Engineer: The target is thiosulfate sulfurtransferase like domain containing 1, from Eutheria: MLRWQRGWAGAAFLPVARRTMAGAPTVSHPELRSLLAAGRARLFDVRSREEAAAGTIPGALNIPVSELESALQMEPAAFQALYSAEKPKLEDENLVFFCQMGKRGFQATQLARGLGYTGARNYAGAYREWLEKEGQR

The starting nanobody, numbered sequentially, is: QVQLVESGGGLVQPRGSLRLSCAASGFTSSILLVSWYRQAPGKEREMVSTIKIRNGITNYSDSVKGRFTISRDNAKNTVYLHMNSLKPEDTAVYYCNAFVSGGLPWGQGTQVTVSS

Predicted starting complex, target first:
Amino acid sequence: MLRWQRGWAGAAFLPVARRTMAGAPTVSHPELRSLLAAGRARLFDVRSREEAAAGTIPGALNIPVSELESALQMEPAAFQALYSAEKPKLEDENLVFFCQMGKRGFQATQLARGLGYTGARNYAGAYREWLEKEGQR
Amino acid sequence: QVQLVESGGGLVQPRGSLRLSCAASGFTSSILLVSWYRQAPGKEREMVSTIKIRNGITNYSDSVKGRFTISRDNAKNTVYLHMNSLKPEDTAVYYCNAFVSGGLPWGQGTQVTVSS
């Protein structure tokens, strides 16, 4: 039985990692397309540099998951120098992480949220789903 | 693990020149960016210059553009900061910092003092 419902009560209002497949907030392909069309999401490709060079979701910034924790902790000017992009702010919404098949994207989302990026979300369908759905268009 | 050691600081006259070195050891192949920072007494630490290790692309703060040059000697695993046209305002402890996949190691710093 989940303790959060007697919280009363209700000490912890984090019931809640259990409500998601990976314990992290997700975004679906249709929602991601809507956010991108509206200019309301920043995409992060957390695959290797080699994988991203072979193709990525348009507009995505490649930050391999192995270096993401250090990247999100570096000074903003150093981040800009390394990635040629503005470092995300803690309050930014719809910071969307994805990889090839879902696992690294989940890891990245958990990591970013642990650093205070509460707007971090996982595109769990990942690059495989993106290619499949965009190829059917 | 990556370790960084700065050297080359000292006392120099205004409009003089100095070269700082940041020697890296350990897993140096994992270094992606090296940065120089400085901290003057009573001030916050500020970034001075960066170099991307793989492609050599450099950046400079506005306060040092045209006077300072960052470079790398890959064979020695060392990054240099060549400081020209030094001003009293350049007086600070200079630190190097590296971006690696597993951390953000710092050196211990080297003092630069510019006085007339």
């Amino acid at each position: 039985m989940l303790r959060w419902q007697r919280g009363w009560a209700g000490a912890a209002f984090l019931p809640v990692a259990r409500r998601t497949m990976a314990g992290a907030p997700t975004v679906s392909h249709p929602e991601l397309r809507s956010l991108l069309a509206a200019g309301r999401a920043r995409l992060f490709d957390v695959r290797s540099r080699e994988e991203a060079a072979a193709g990525t979701i348009p507009g995505a910034l490649n930050i391999p998951v192995s270096e993401l924790e250090s990247a999100l902790q570096m000074e903003p000017a150093a981040f800009q120098a390394l990635y040629s992009a503005e470092k995300p702010k803690l309050e930014d919404e719809n910071l969307v992480f994805f990889c090839q098949m879902g696992k690294r994207g989940f890891q990245a989302t958990q990591l970013a949220r642990g650093l205070g990026y509460t707007g971090a979300r996982n595109y769990a369908g990942a690059y495989r789903e993106w290619l499949e759905k965009e190829g059917q268009r | 693990q990556v370790q960084l050691v700065e050297s080359g600081g000292g006392l120099v006259q205004p409009r003089g020149s100095l070269r700082l070195s940041c020697a890296a050891s350990g897993f140096t192949s994992s270094i992606l960016l090296v940065s120089w920072y400085r901290q003057a007494p009573g001030k916050e630490r500020e970034m001075v210059s960066t170099i991307k290790i793989r492609n050599g692309i450099t950046n400079y703060s506005d306060s040092v553009k045209g006077r300072f040059t960052i470079s790398r000697d890959n064979a020695k695993n060392t990054v240099y900061l060549h400081m020209n046209s030094l001003k009293p305002e350049d007086t600070a402890v200079y630190y190097c910092n590296a971006f690696v996949s597993g951390g953000l190691p710092w050196g211990q710093g080297t003092q630069v003092t510019v006085s007339s």

Analyst: Every structure and effect on binding here comes from computation, not experiment.

Engineer: What happens with valine in place of the binder's Asn59 and isoleucine in place of Leu104?

Analyst: Predicted affinity is far lower. In the parent sequence, Asn59 in CDR2 only grazes target Ala81, while Leu104 in CDR3 rests against target Gln73 and Met74. Isoleucine's earlier branching may fit poorly there, but the mutant cannot be placed reliably, and neither change is isolated.

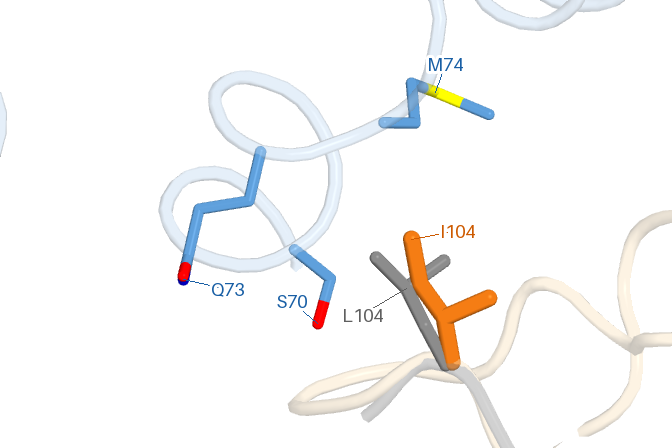
Isoleucine (new, orange) in place of Leu104 (old, gray), overlaid on the parent pose near target Ser70, Gln73 and Met74 (blue). In every panel, a dashed line is a polar contact in that particular model; a bond that most other predictions lack is treated as absent in the text.

Engineer: And glutamine in place of Lys52, with glycine in place of Ser101?

Analyst: The pair is predicted to weaken binding. Gln52 in CDR2 still touches target Leu82, but its hydrogen bond goes to the backbone of Ala81 instead of Leu82. Gly101 trades serine's contact with target Glu67 for a backbone hydrogen bond to Ser70. Lost packing or a looser CDR3 might outweigh that bond.

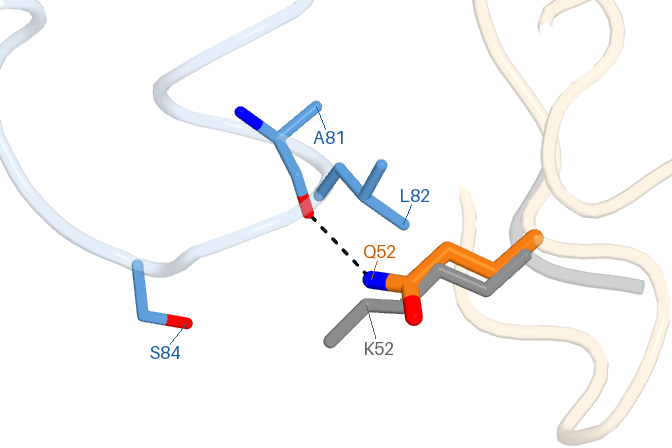
Glutamine in place of Lys52, beside target Ala81, Leu82 and Ser84.

Engineer: What about lysine in place of Phe99 and leucine in place of Gly103?

Analyst: They are predicted to be strongly deleterious, and no dependable binding mode emerges. Phe99 in CDR3 spans target Glu67, Ser70, Ala71, Met74 and Leu82, while Gly103's backbone hydrogen-bonds to Ser70. Lysine may bring charge onto a partly nonpolar patch, or leucine may crowd the loop.

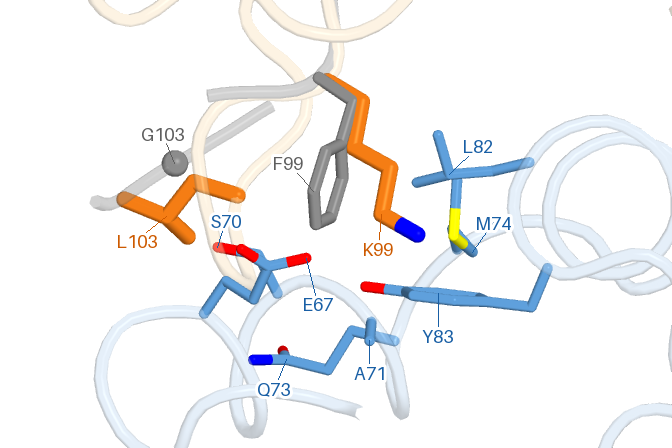
Lysine in place of Phe99 and leucine in place of Gly103, overlaid on the parent pose near target Ser70, Met74 and Leu82.

Engineer: Suppose we have tryptophan in place of Phe99 and phenylalanine in place of Leu104?

Analyst: This mutant is predicted to bind much more weakly. Both original side chains touch target Met74, and both replacements are larger. Crowding is plausible, though the modelled pose is too uncertain to show it.

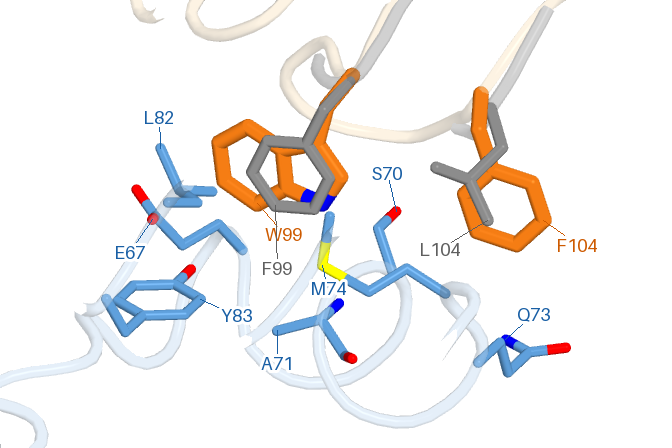
Tryptophan in place of Phe99 and phenylalanine in place of Leu104, overlaid on the parent pose around target Met74.

Engineer: How does proline in place of Ser101 fare alone?

Analyst: It is predicted to strengthen binding. Proline keeps the contact with target Glu67 and adds a backbone hydrogen bond to Ser70. Its ring restricts the backbone, which may hold CDR3 in a shape suited to this helix. Pro101 joins the parent sequence.

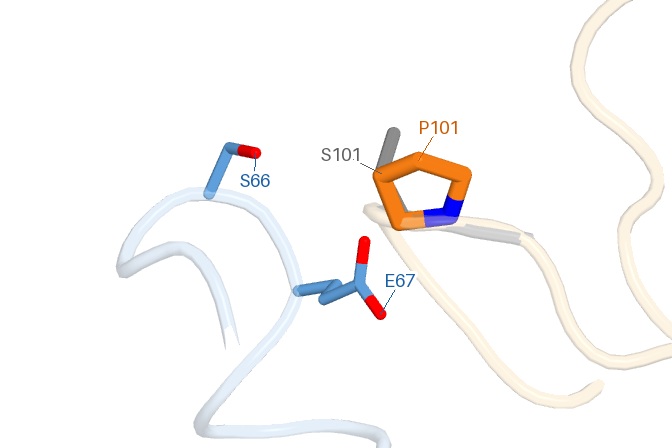
Proline in place of Ser101, beside target Ser66 and Glu67.

Engineer: What of valine in place of Phe99 and glutamine in place of Val100?

Analyst: Predicted affinity is higher, so both carry forward. Val99 retains only Met74 from phenylalanine's broad target footprint. Gln100 hydrogen-bonds through its backbone to Ser70, which valine merely brushed. In CDR1, Leu32 now reaches target Glu67 and Leu82, and Leu33 reaches Ala81. Removing the ring may let CDR1 settle closer, though the changes are not separated.

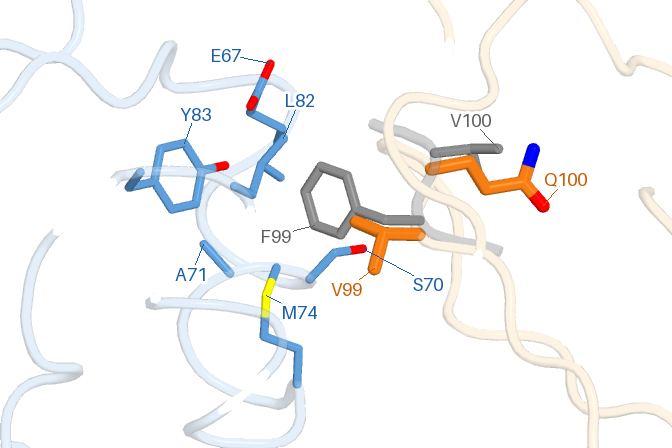
Valine in place of Phe99 and glutamine in place of Val100, near target Glu67, Ser70, Met74 and Leu82.

Engineer: And serine in place of Pro101, with arginine in place of Leu104?

Analyst: Together they are predicted to be very harmful. The pose shifts, and Ser101 keeps target Glu67 but loses the hydrogen bond to Ser70. Arg104 touches Ser70, Gln73 and Met74, as leucine now does. Giving up proline probably costs something, and a charged side chain may suit methionine poorly.

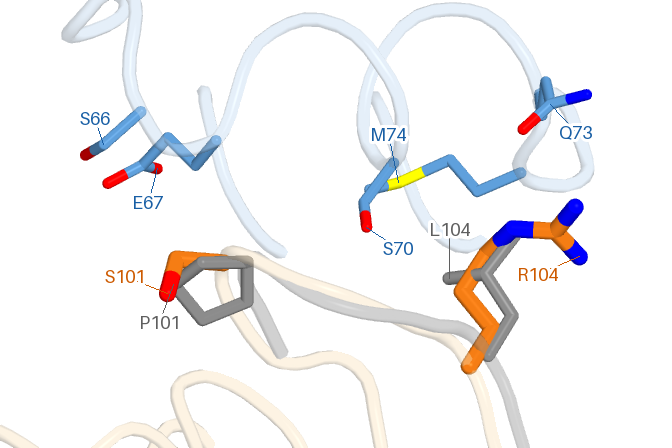
Arginine in place of Leu104 and serine in place of Pro101, near target Glu67, Ser70, Gln73 and Met74.

Engineer: Take alanine in place of Leu33, isoleucine in place of Gln100 and asparagine in place of Leu104.

Analyst: Predicted affinity is much lower, with no trustworthy pose. Leu33 covers target Ala78, Ala81 and Leu82, and Leu104 lies against Met74, so two nonpolar contacts are probably diminished. Gln100 bonds to Ser70 through its backbone, which isoleucine could in principle also do.

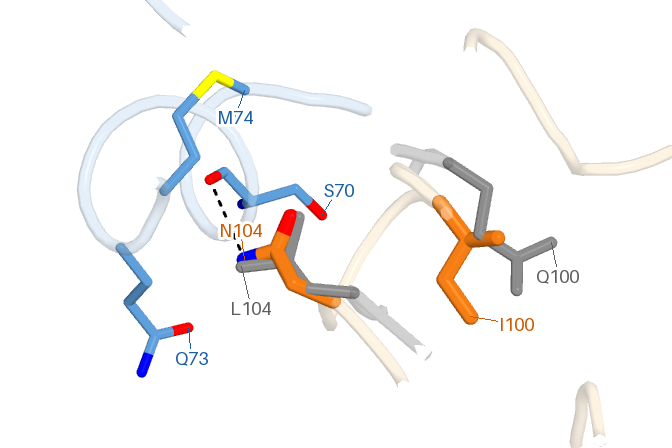
Asparagine in place of Leu104 and isoleucine in place of Gln100, near target Ser70, Gln73 and Met74.

Engineer: What if asparagine in place of Leu104 comes with threonine in place of Gln100 and glycine in place of Pro101?

Analyst: That is predicted to weaken binding greatly. Thr100 preserves the bond to target Ser70, while Asn104 hydrogen-bonds to Ser70's side chain and backbone and still touches Met74. Binder Trp106 also gains target Glu75. However, Gly101 and Gly103 no longer bond to Ser70, Gly101 only skims Glu67, Leu32 leaves Glu67, and Leu33 leaves Leu82. The new polar contacts apparently cannot repay those losses.

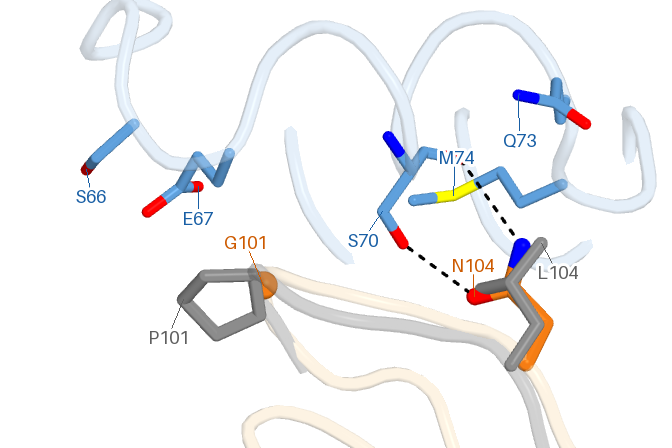
Asparagine in place of Leu104 and glycine in place of Pro101, near target Glu67, Ser70 and Met74.

Engineer: How about phenylalanine in place of Leu33, with glutamate in place of both Pro101 and Leu104?

Analyst: The combination is predicted to be highly deleterious, and its placement is unresolved. Glutamate at 101 could repel target Glu67, which proline touches. Glutamate at 104 would put charge beside Met74, and phenylalanine might overfill Leu33's space against Ala78, Ala81 and Leu82.

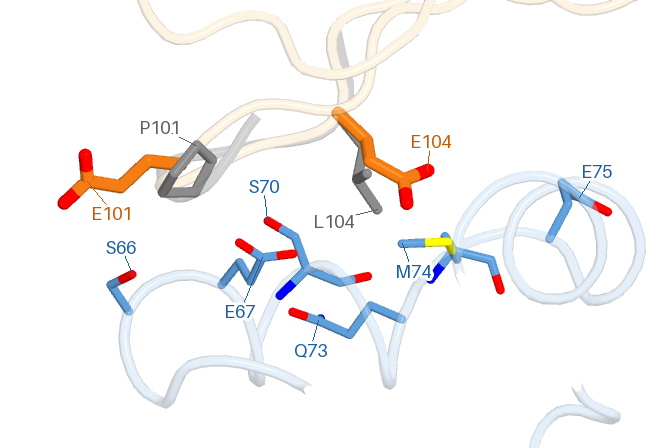
Glutamate in place of Leu104 and Pro101, overlaid on the parent pose near target Glu67, Met74 and Glu75.

Engineer: What does alanine in place of Gly103 do?

Analyst: It is predicted to be neutral. Ala103 keeps the backbone hydrogen bond to target Ser70, while binder Gly102 takes over Pro101's bond to that residue. A methyl group seems to fit without adding anything, and the parent sequence keeps glycine.

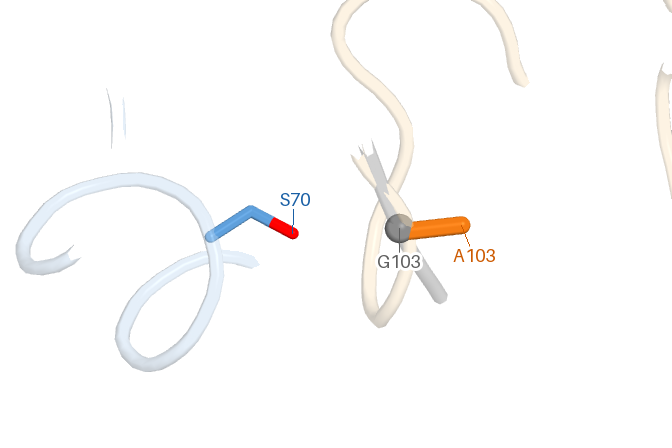
Alanine in place of Gly103, beside target Ser70.

Engineer: And asparagine in place of Pro101?

Analyst: Predicted affinity is lower. Asparagine lies against target Ser66, giving up proline's Glu67 contact and Ser70 hydrogen bond. Like the serine comparison, this suggests that proline's constrained backbone serves better than a small polar side chain.

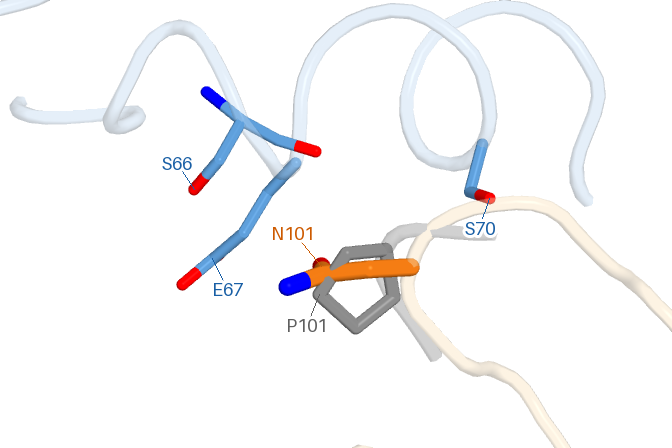
Asparagine in place of Pro101, near target Ser66, Glu67 and Ser70.

Engineer: What about lysine in place of Leu32 and isoleucine in place of Lys52?

Analyst: They are predicted to weaken binding severely, leaving no credible pose. Both original residues touch target Leu82, and Leu32 also meets Glu67. Lysine at 32 might pair with that glutamate but would bring charge near Leu82, while isoleucine at 52 lacks reach and a hydrogen-bonding tip. Either could be responsible.

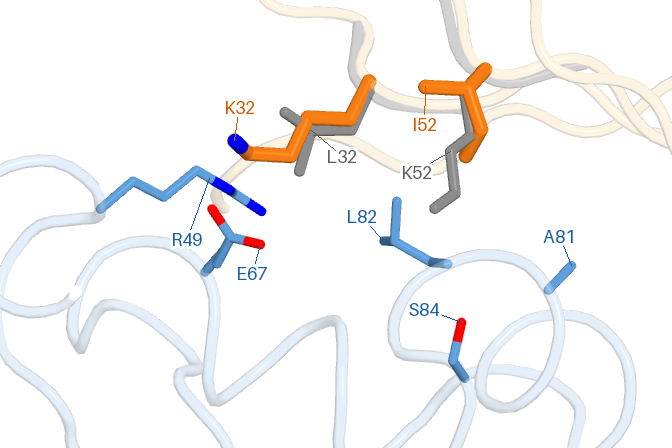
Isoleucine in place of Lys52 and lysine in place of Leu32, overlaid on the parent pose near target Glu67, Ala81 and Leu82.

Engineer: Consider arginine in place of Lys52, methionine in place of Ile53 and valine in place of Gln100.

Analyst: This set is predicted to be beneficial, and all three enter the parent sequence. Lys52 by now only rests against target Leu82; arginine keeps that contact and hydrogen-bonds to Ser84 and the backbone of Ala81. Neither residue at 53 contacts the target steadily, and Val100 keeps the backbone bond to Ser70. Arginine's multiple donors offer the likeliest explanation, although it is not tested alone.

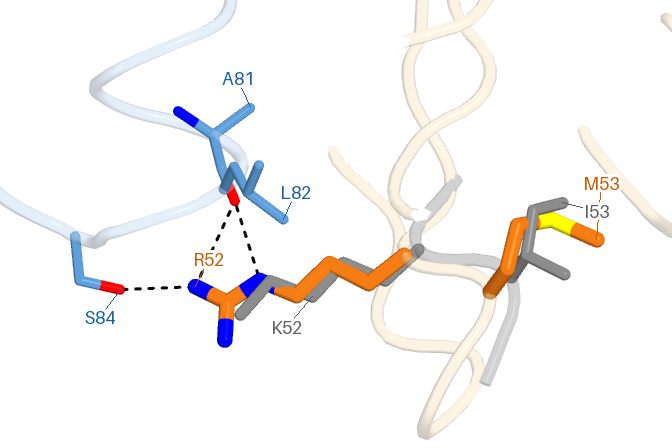
Arginine in place of Lys52 and methionine in place of Ile53, near target Ala81, Leu82 and Ser84.

Engineer: And aspartate in place of Ser29?

Analyst: Predicted affinity is essentially unchanged. This CDR1 position has no lasting target contact with either residue, so the charge probably faces solvent. Serine stays.

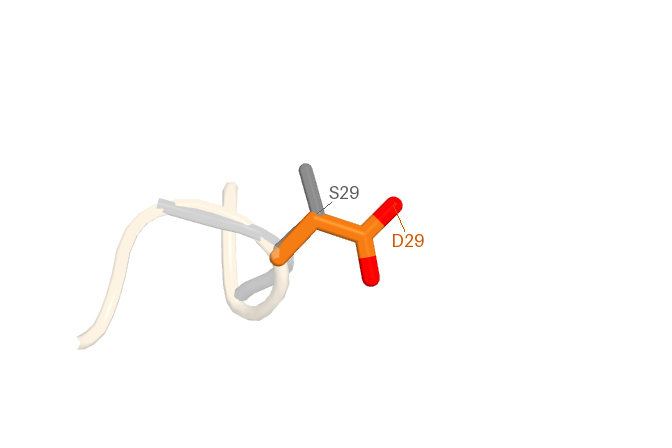
Aspartate in place of Ser29, with no target residue close enough to draw.

Engineer: Which design is best overall?

Analyst: The one with Arg52, Met53, Val99 and Pro101, and with Val100 restored. It has a confidently modelled interface and far higher predicted affinity than the start: QVQLVESGGGLVQPRGSLRLSCAASGFTSSILLVSWYRQAPGKEREMVSTIRMRNGITNYSDSVKGRFTISRDNAKNTVYLHMNSLKPEDTAVYYCNAVVPGGLPWGQGTQVTVSS

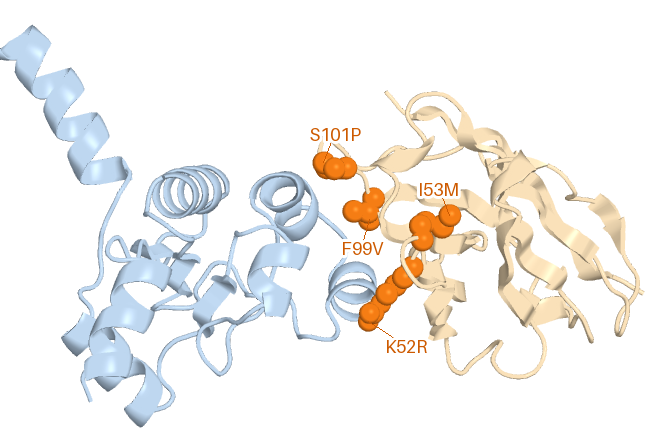
The final complex, with the target pale blue, the binder pale orange and side chains that differ from the start as orange spheres.

Engineer: What does this target want from a binder?

Analyst: The predictions favor nonpolar coverage of target Met74, Ala78, Ala81 and Leu82, supplied by the binder's Leu32, Leu33, Val99 and Leu104. Framework Tyr37 and Met47 extend the interface to target Glu75 and Ala77, and Thr50 meets Ala81. At 52, they favor a long hydrogen-bond donor such as arginine, reaching Ala81 and Ser84.

CDR3 does best presenting its backbone to target Ser70, with proline at 101 and glycine or alanine at 103; position 100 makes its bond with several different side chains. Avoid serine or asparagine at 101, and be wary of added bulk or charge at 99 and of replacing the leucines at 32, 33 and 104. Every mutant replacing one of those leucines has much lower predicted affinity, though always alongside other changes.